User: The target is the Rut operon repressor: MADDRRPRSNSRNRILDAAAEIVAEIGAGKMTLEAVAERAGLSKGGLLYNFPSKDALLQAMVERMVEDGVAQRNALRPTLTDRPNLEARCIIASDLASCGSHSKDVASGLLAAMSENPRLLDPVREVVAEEWAMLQASDCPDVSNIAWLAVQGLLTLDMFAISPLETEDRNRVIAALHTLLDHRTLPLAPGR
The starting nanobody, numbered sequentially, is: QVQLQESGGGLVEAGGSLRLSCLGSGLVSRILAYGWFRQAPGKEREFVASITRSSGITNYADSVKGRFTISRDNAKNTVYLQMSSLKPEDTAVYYCAGATRKPVSVWGQGTQVTVSS

Here is the predicted structure of the unmutated complex.
């Protein structure tokens, strides 16, 4: 008996991995279920059992991307527990870790699809709302909010390939944000 | 309701290799990422490596990059840390941790790794 021991739950992740590769290579607009099934080593029927449409597959890709970010954020937390504004540090560390990786290429490949189908953003809206609540529970929400928004700005500029920052500029900004996060009160803020 | 148990620690000479294992039991599906941490006597616990359960995305501390490899076998609910080119400064108690959706980690009991010079 030739025993091909592939767990059944493994098919979903195989499909998502194949889709991520295709999206990173040619973008979500040119992705087809046929191409994904072929890359995953599955029949189209096997793919459709897991994802009945391209939209369902794209939705699951965004959901997994969000879950990976939460997983990374929470995995880093124990090393940051003694630092001020822990919540912001965890979120930022996770966001920055994703920036120079395969995850960034997948995210960039999904940009047009997310613009054309706002429902793809629902998992992102949920996690962003959760992270916002975490920032409000930090030692200094004003400092945490500023640092977090600055990182979102860096990521957005990179995602649209419109950033004017060289590596040294980017590193200086990140270092400044870590220094800002050392404050338990907003330093000398007028009118706040 | 999730439990983690490390194994594979021991005494090894500098330059040697060791493979740590971490077995999950209970509601392991709630774990989104596994991590390895270590704590040397008199020092703070430090991050070593992590791997996301779903995508297998890895992250390593700079001090272990290129020497340690984290992997997981979701079918066996097991996470591994393959350690090579070991140095005396790698001596520590190594802990397996599980990150869930909530910002509270599940911890194992730890396994001692001692690297002799």
């Amino acid at each position: 008996m030739a025993d091909d021991r592939r767990p059944r739950s493994n098919s979903r992740n195989r499909i998502l991995d194949a889709a991520a590769e295709i999206v990173a290579e040619i973008g979500a607009g040119k992705m087809t279920l046929e191409a994904v099934a072929e890359r995953a080593g599955l029949s189209k029927g096997g793919l459709l059992y897991n994802f009945p449409s391209k939209d369902a597959l794209l939705q699951a890709m965004v959901e997994r991307m969000v879950e990976d970010g939460v997983a990374q954020r929470n995995a880093l937390r124990p090393t940051l527990t003694d630092r001020p504004n822990l919540e912001a540090r965890c979120i930022i560390a996770s966001d920055l870790a994703s920036c120079g990786s395969h995850s960034k290429d997948v995210a960039s490949g999904l940009l047009a699809a997310m613009s054309e189908n706002p429902r793809l953003l629902d998992p992102v809206r949920e996690v962003v709302a959760e992270e916002w609540a975490m920032l409000q529970a930090s030692d200094c929400p004003d400092v945490s909010n500023i640092a977090w928004l600055a990182v979102q700005g860096l990521l957005t500029l990179d995602m649209f390939a419109i950033s004017p920052l060289e590596t040294e500029d980017r590193n200086r900004v990140i270092a400044a944000l870590h220094t800002l996060l050392d404050h338990r009160t907003l330093p000398l803020a007028p009118g706040r | 309701q999730v439990q983690l148990q490390e194994s594979g620690g021991g005494l090894v000479e500098a330059g040697g290799s060791l493979r740590l294992s971490c077995l999950g039991s209970g509601l392991v599906s709630r774990i989104l990422a596994y991590g390895w941490f270590r704590q040397a006597p008199g020092k703070e616990r430090e991050f070593v490596a992590s791997i996301t359960r779903s995508s297998g995305i890895t992250n390593y501390a700079d001090s272990v990059k290129g020497r340690f490899t984290i992997s997981r076998d979701n079918a066996k609910n097991t996470v591994y840390l393959q350690m090579s080119s070991l140095k005396p400064e790698d001596t520590a108690v190594y802990y397996c941790a599980g990150a869930t959706r909530k910002p509270v980690s599940v911890w194992g009991q730890g396994t001692q790794v001692t690297v002799s010079s």

Advisor: All structures, and all verdicts on whether binding rises, falls or holds, come from computation rather than measurement.

User: What does A33V do in the nanobody's CDR1?

Advisor: Ala33 rests against target Ala71. The mutation is predicted to be very harmful, leaving no reliable binding pose. There may be no room for valine's branched side chain.

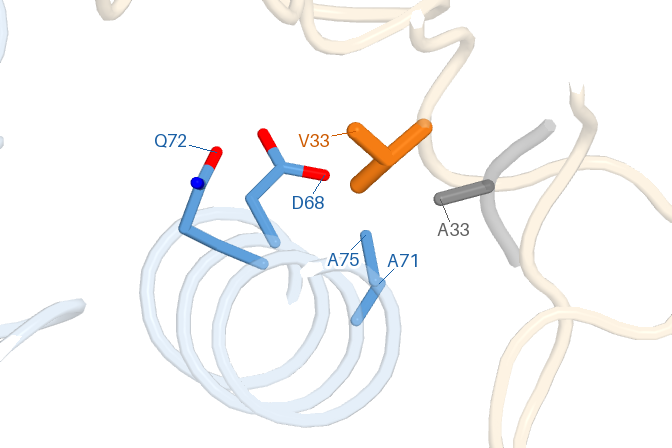
A33V near target Asp68, Ala71, Gln72 and Ala75, with the old side chain gray, the new one orange and target residues blue. Only one of the repeated predictions is pictured each time, with dashes for its possible hydrogen bonds; a bond that most other predictions lack is treated as absent in the text.

User: And S105T, in CDR3?

Advisor: Ser105 only grazes target Asn74 and Pro78. Threonine is predicted to be helpful, and this mutant becomes the current lead. Thr105 packs against Pro78, probably through its added methyl group, while binder Thr52 gains contact with target Asp68.

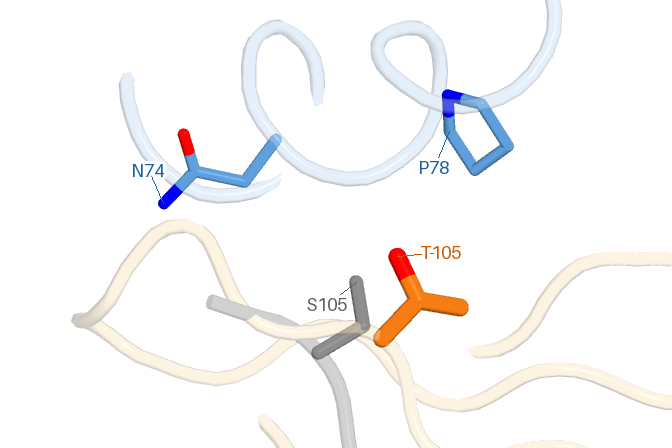
S105T beside target Asn74 and Pro78.

User: What about S54K in CDR2?

Advisor: Ser54 lies against target Arg64. The change is predicted to be harmless but no gain, so the lead stays. Lys54 forms a salt bridge with target Glu67, but binder Thr52 stops packing on target Asp68, which may offset it.

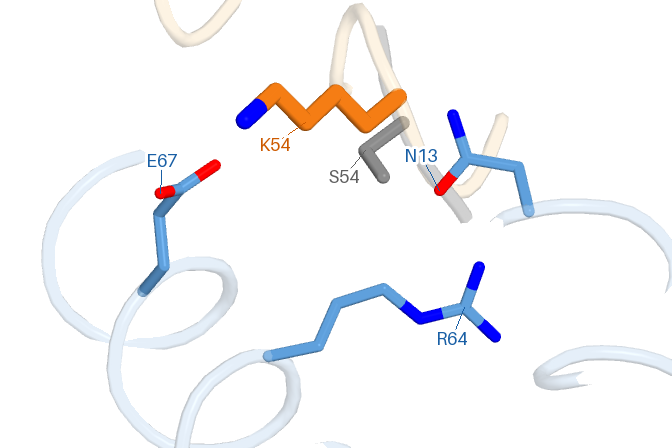
S54K with target Asn13, Arg64 and Glu67.

User: How does T52N fare?

Advisor: Thr52, in CDR2, packs against target Asp68. Asparagine is predicted to be harmful and is dropped. It hydrogen-bonds to Asp68, but binder Ser55 loses its bond to target Arg64, and binder Phe47 and Ile57 lose packing. Threonine's compact shape may seat the loop better.

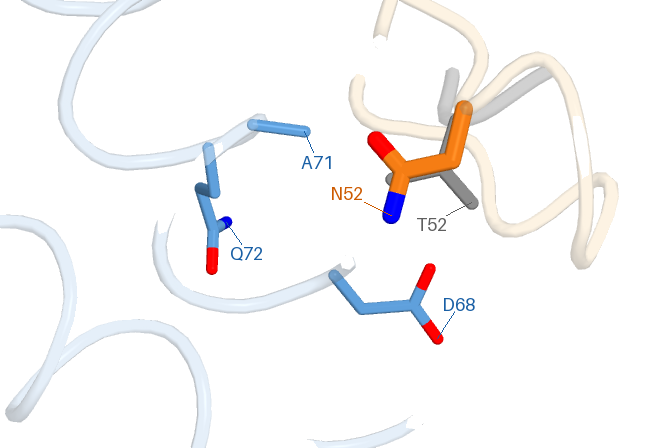
T52N with target Asp68, Ala71 and Gln72.

User: Suppose R30S and S54G come together?

Advisor: Arg30, in CDR1, has no lasting target contact, while Ser54 touches target Arg64. The pair is predicted to be helpful and becomes the current lead. Ser30 also makes no steady contact, but Gly54's backbone hydrogen-bonds to Arg64. Binder Thr52, Ser55 and Ile57 gain contacts with target Ala71, Asp68 and Gln72, respectively. CDR2 seems to settle closer, though neither mutation can be credited alone.

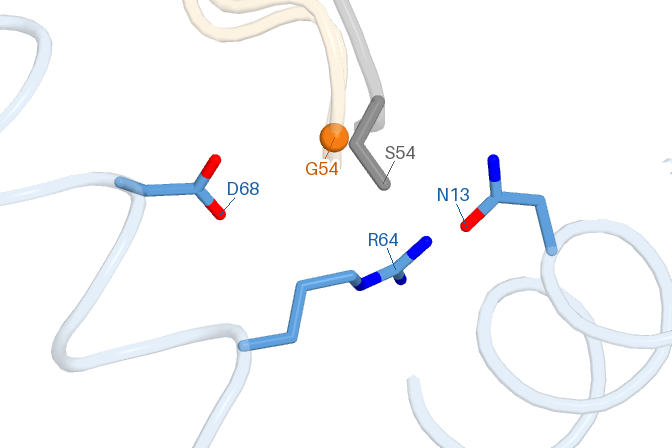
S54G near target Asn13, Arg64 and Asp68.

User: What happens with R101M in CDR3?

Advisor: Arg101 packs on target Val70, bonds through its backbone to Asn74 and forms a salt bridge with Glu130. Methionine is predicted to be very harmful. It keeps the Val70 and Asn74 contacts, but an uncharged side chain cannot pair with Glu130. Binder Leu32 also loses its packing, suggesting that the arginine steadies the wider interface.

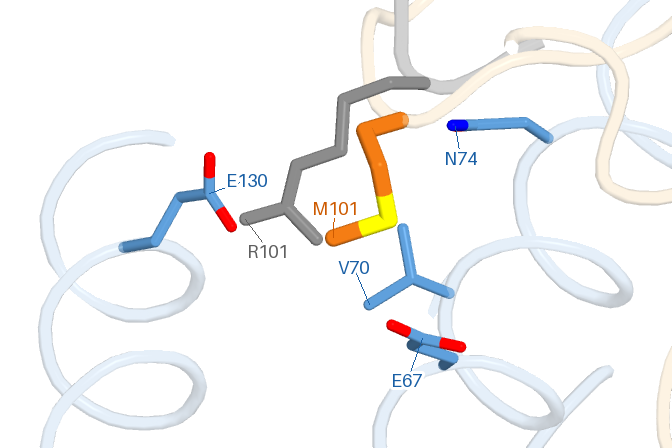
R101M with target Glu67, Val70, Asn74 and Glu130.

User: And L32M with T52G?

Advisor: Leu32, in CDR1, covers target Glu67 and Ala71. Thr52 now hydrogen-bonds to target Asp68 and packs against it, Ala71 and Gln72. Together the mutations are predicted to be severely harmful, and no dependable pose emerges. Glycine removes a well-connected side chain and methionine is more flexible than leucine, so either could be responsible.

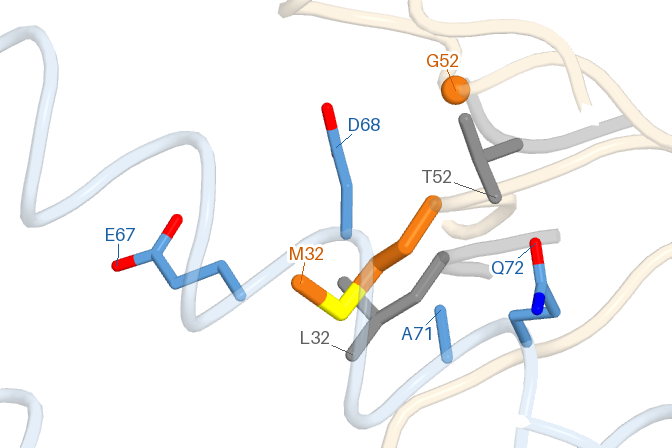
L32M and T52G near target Glu67, Asp68, Ala71 and Gln72.

User: What about T52Y plus K102Y?

Advisor: Thr52 sits among target Asp68, Ala71 and Gln72, while Lys102 in CDR3 just brushes target Asn74. This mutant is predicted to be very harmful, with no trustworthy pose. A ring at 52 may crowd the target helix, but its effect cannot be separated from that of K102Y.

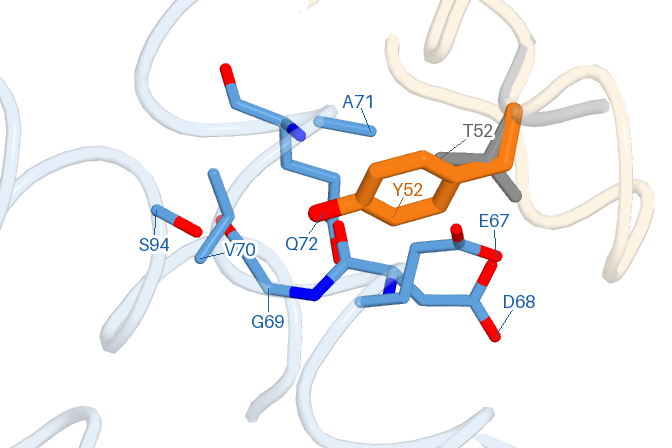
T52Y laid onto the lead's pose, near target Asp68, Ala71 and Gln72.

User: How about S55D with R101K?

Advisor: Ser55, in CDR2, hydrogen-bonds to target Arg64 and Asp68, and Arg101 contacts target Val70, Asn74 and Glu130. The combination is predicted to be highly harmful, and its placement is uncertain. Asp55 might repel Asp68, or lysine might not reproduce arginine's reach and bonding.

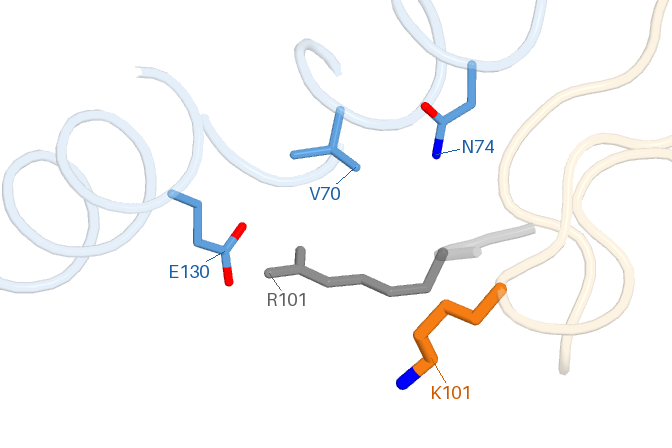
R101K laid onto the lead's pose, near target Val70, Asn74 and Glu130.

User: What does T105I do?

Advisor: Thr105 leans on target Pro78. Isoleucine is predicted to be very harmful, so threonine stays. Ile105 still meets Pro78, while binder Ile57 loses contact with target Gln72. The extra bulk or missing hydroxyl may matter, but the contacts do not explain so large a drop.

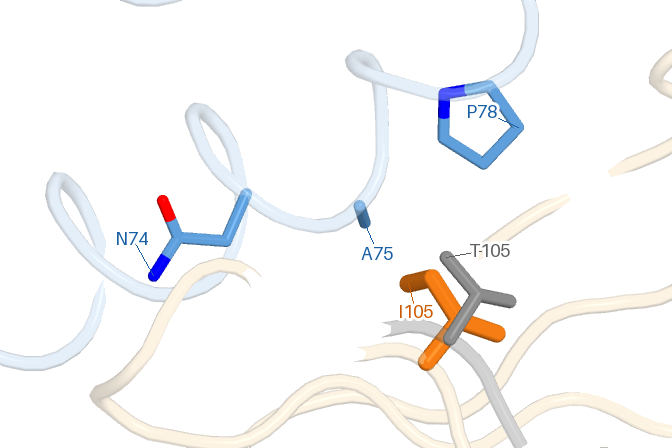
T105I beside target Asn74, Ala75 and Pro78.

User: And L32F?

Advisor: Leu32 packs against target Glu67 and Ala71. The swap is predicted to be strongly harmful. Phe32 merely skims Ala71, binder Arg101 loses its salt bridge to target Glu130, and CDR2 loses some packing. The rigid ring probably fits this helix surface poorly.

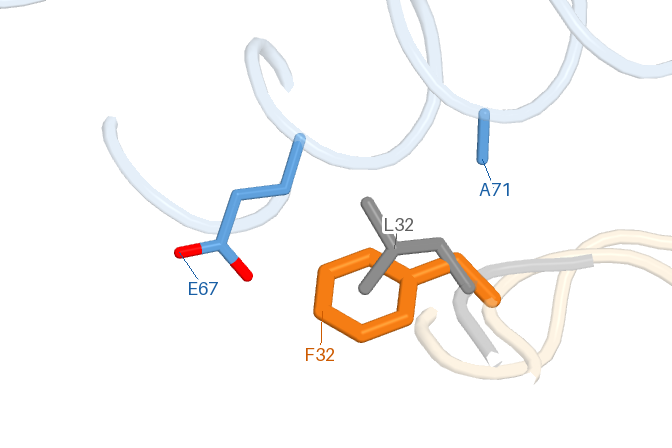
L32F with target Glu67 and Ala71.

User: What about L32Y?

Advisor: Starting from the same leucine contacts, tyrosine is also predicted to be very harmful. Tyr32 packs on target Glu67 but not Ala71, and binder Ile57 slips off target Gln72. Both rings lose close contact with Ala71, suggesting that leucine's shape matters.

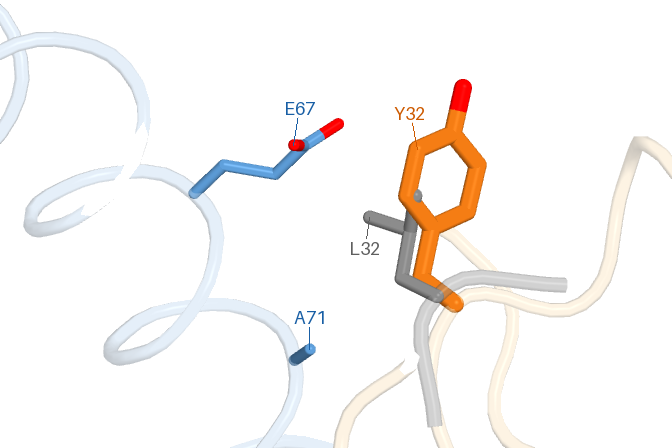
L32Y with target Glu67 and Ala71.

User: How do N59Q and A99E fare together?

Advisor: Asn59, in CDR2, lightly touches target Leu76 and Ala97, while Ala99, in CDR3, packs on target Asn74 and Ala75. The pair is predicted to be very harmful. Gln59 stays marginal, and Glu99 keeps alanine's contacts and adds target Pro78. Partly burying a charge could be costly, though the contacts alone explain little and neither mutation is isolated.

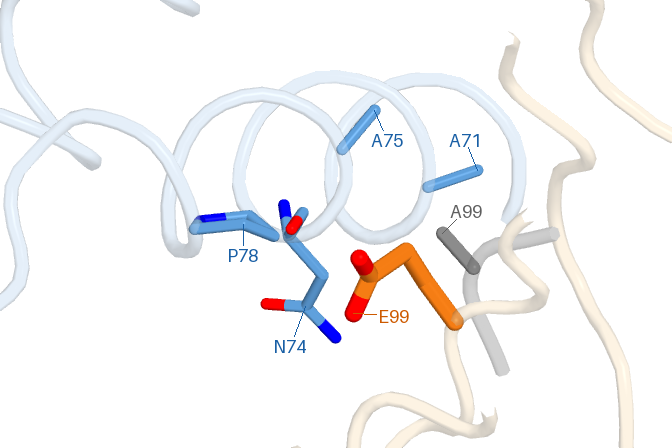
A99E among target Ala71, Asn74, Ala75 and Pro78.

User: What about S50Y in CDR2?

Advisor: Ser50 hardly reaches target Ala75. Tyrosine is predicted to be helpful, making this mutant the current lead. Tyr50 hydrogen-bonds to target Gln72 and packs against Gln72, Ala75 and Leu76, while binder Pro103 gains a backbone bond to target Arg77. The ring likely fills space that serine leaves empty, outweighing some lost packing by binder Phe47 and Thr52.

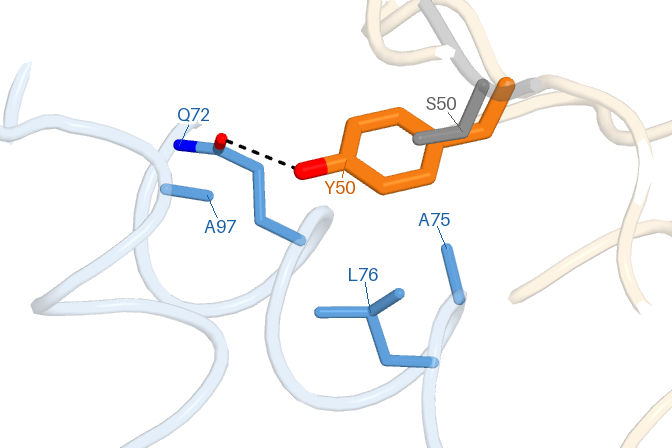
S50Y with target Gln72, Ala75, Leu76 and Ala97.

User: And Y50V with I57R?

Advisor: Tyr50 spans target Gln72, Ala75 and Leu76, and Ile57, also in CDR2, lies against target Asp68 and Gln72. This mutant is predicted to be very harmful. Val50 scarcely touches Ala75, and Arg57 trades isoleucine's packing for a hydrogen bond to target Ser103. Binder Phe47, Thr52 and Ser55 lose contacts too. Lost packing is the likely cause, though either mutation could dominate.

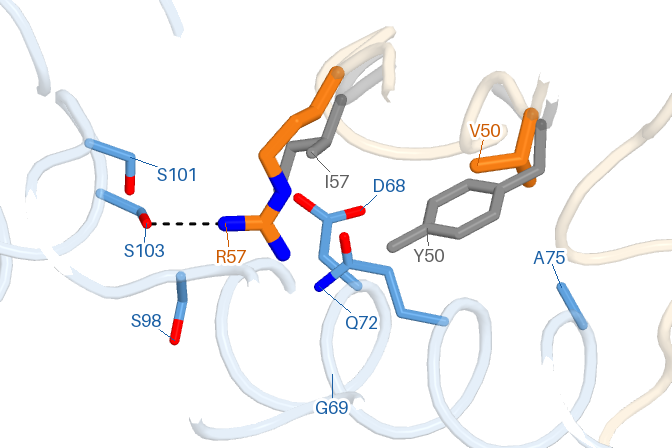
Y50V and I57R near target Asp68, Gln72, Ala75 and Ser103.

User: What does G54S do?

Advisor: In the current lead, Gly54 only brushes target Asn13, Arg64, Glu67 and Asp68. Restoring serine is predicted to be neutral, so the lead keeps glycine. Ser54 packs on Arg64 and hydrogen-bonds to Glu67, but binder Arg53 loses its salt bridge to Glu67, and binder Thr52 and Ser55 lose bonds to Asp68. These changes seem to cancel, so glycine looks dispensable here.

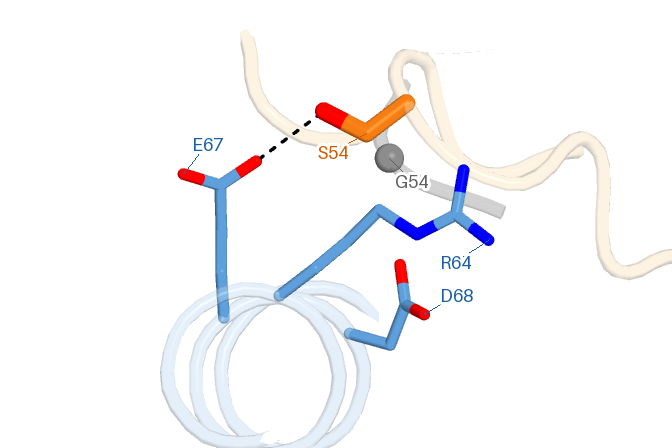
G54S with target Arg64, Glu67 and Asp68.

User: And A33E?

Advisor: Ala33 still rests on target Ala71. Glutamate is predicted to be very harmful, yielding no reliable pose. Since uncharged valine fares similarly, limited space is a likelier common cause than charge.

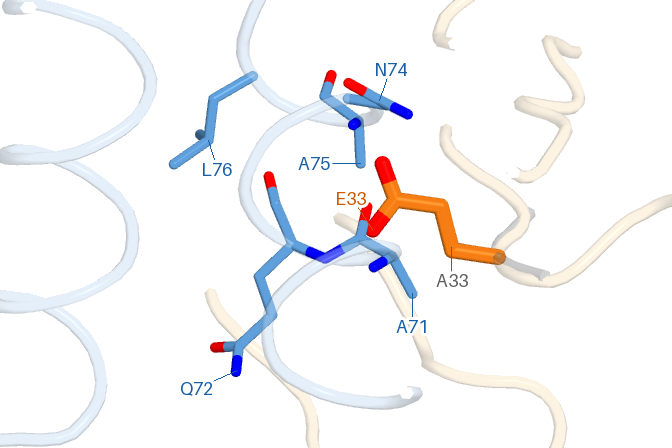
A33E laid onto the lead's pose, near target Ala71, Gln72 and Ala75.

User: Which design is best overall, and what does this target want?

Advisor: The best carries R30S, S50Y, S54G and S105T. It has a confidently modelled interface and is predicted to bind far better than the start. Its sequence is: QVQLQESGGGLVEAGGSLRLSCLGSGLVSSILAYGWFRQAPGKEREFVAYITRGSGITNYADSVKGRFTISRDNAKNTVYLQMSSLKPEDTAVYYCAGATRKPVTVWGQGTQVTVSS

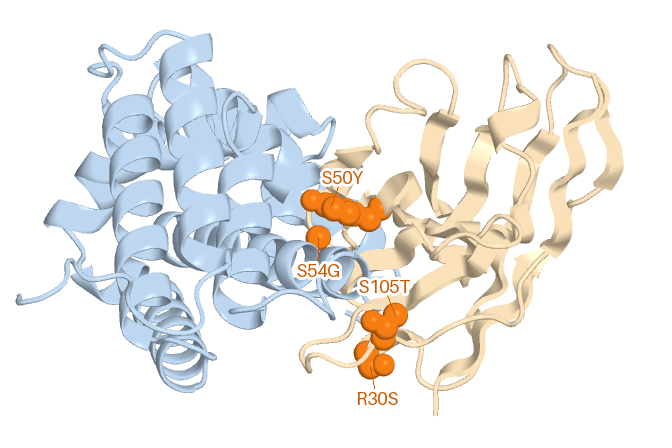
The final complex, with the target pale blue, the binder pale orange and side chains that differ from the start as orange spheres.

The predictions favor a close fit along the target's helical surface from Arg64 to Thr79. On the binder, that means leucine at 32 and a small alanine at 33 against target Ala71, and tyrosine at 50 over target Gln72, Ala75 and Leu76. Compact, polar Thr52 and Ser55 bond to target Asp68, with Ile57 packing alongside and Arg53 pairing with target Glu67. Position 54 is more tolerant.

In CDR3, the backbones of Thr100 and Arg101 hold target Asn74. Arginine is favored over methionine at 101, although its salt bridge is not evident in the final model. Threonine at 105 suits target Pro78, as do framework Phe37 and Trp107.

The predictions disfavor rings at 32, larger side chains at 33, asparagine at 52 and isoleucine at 105. Acidic residues at 55 or 99 and arginine at 57 are also suspect, though each appears only alongside another mutation.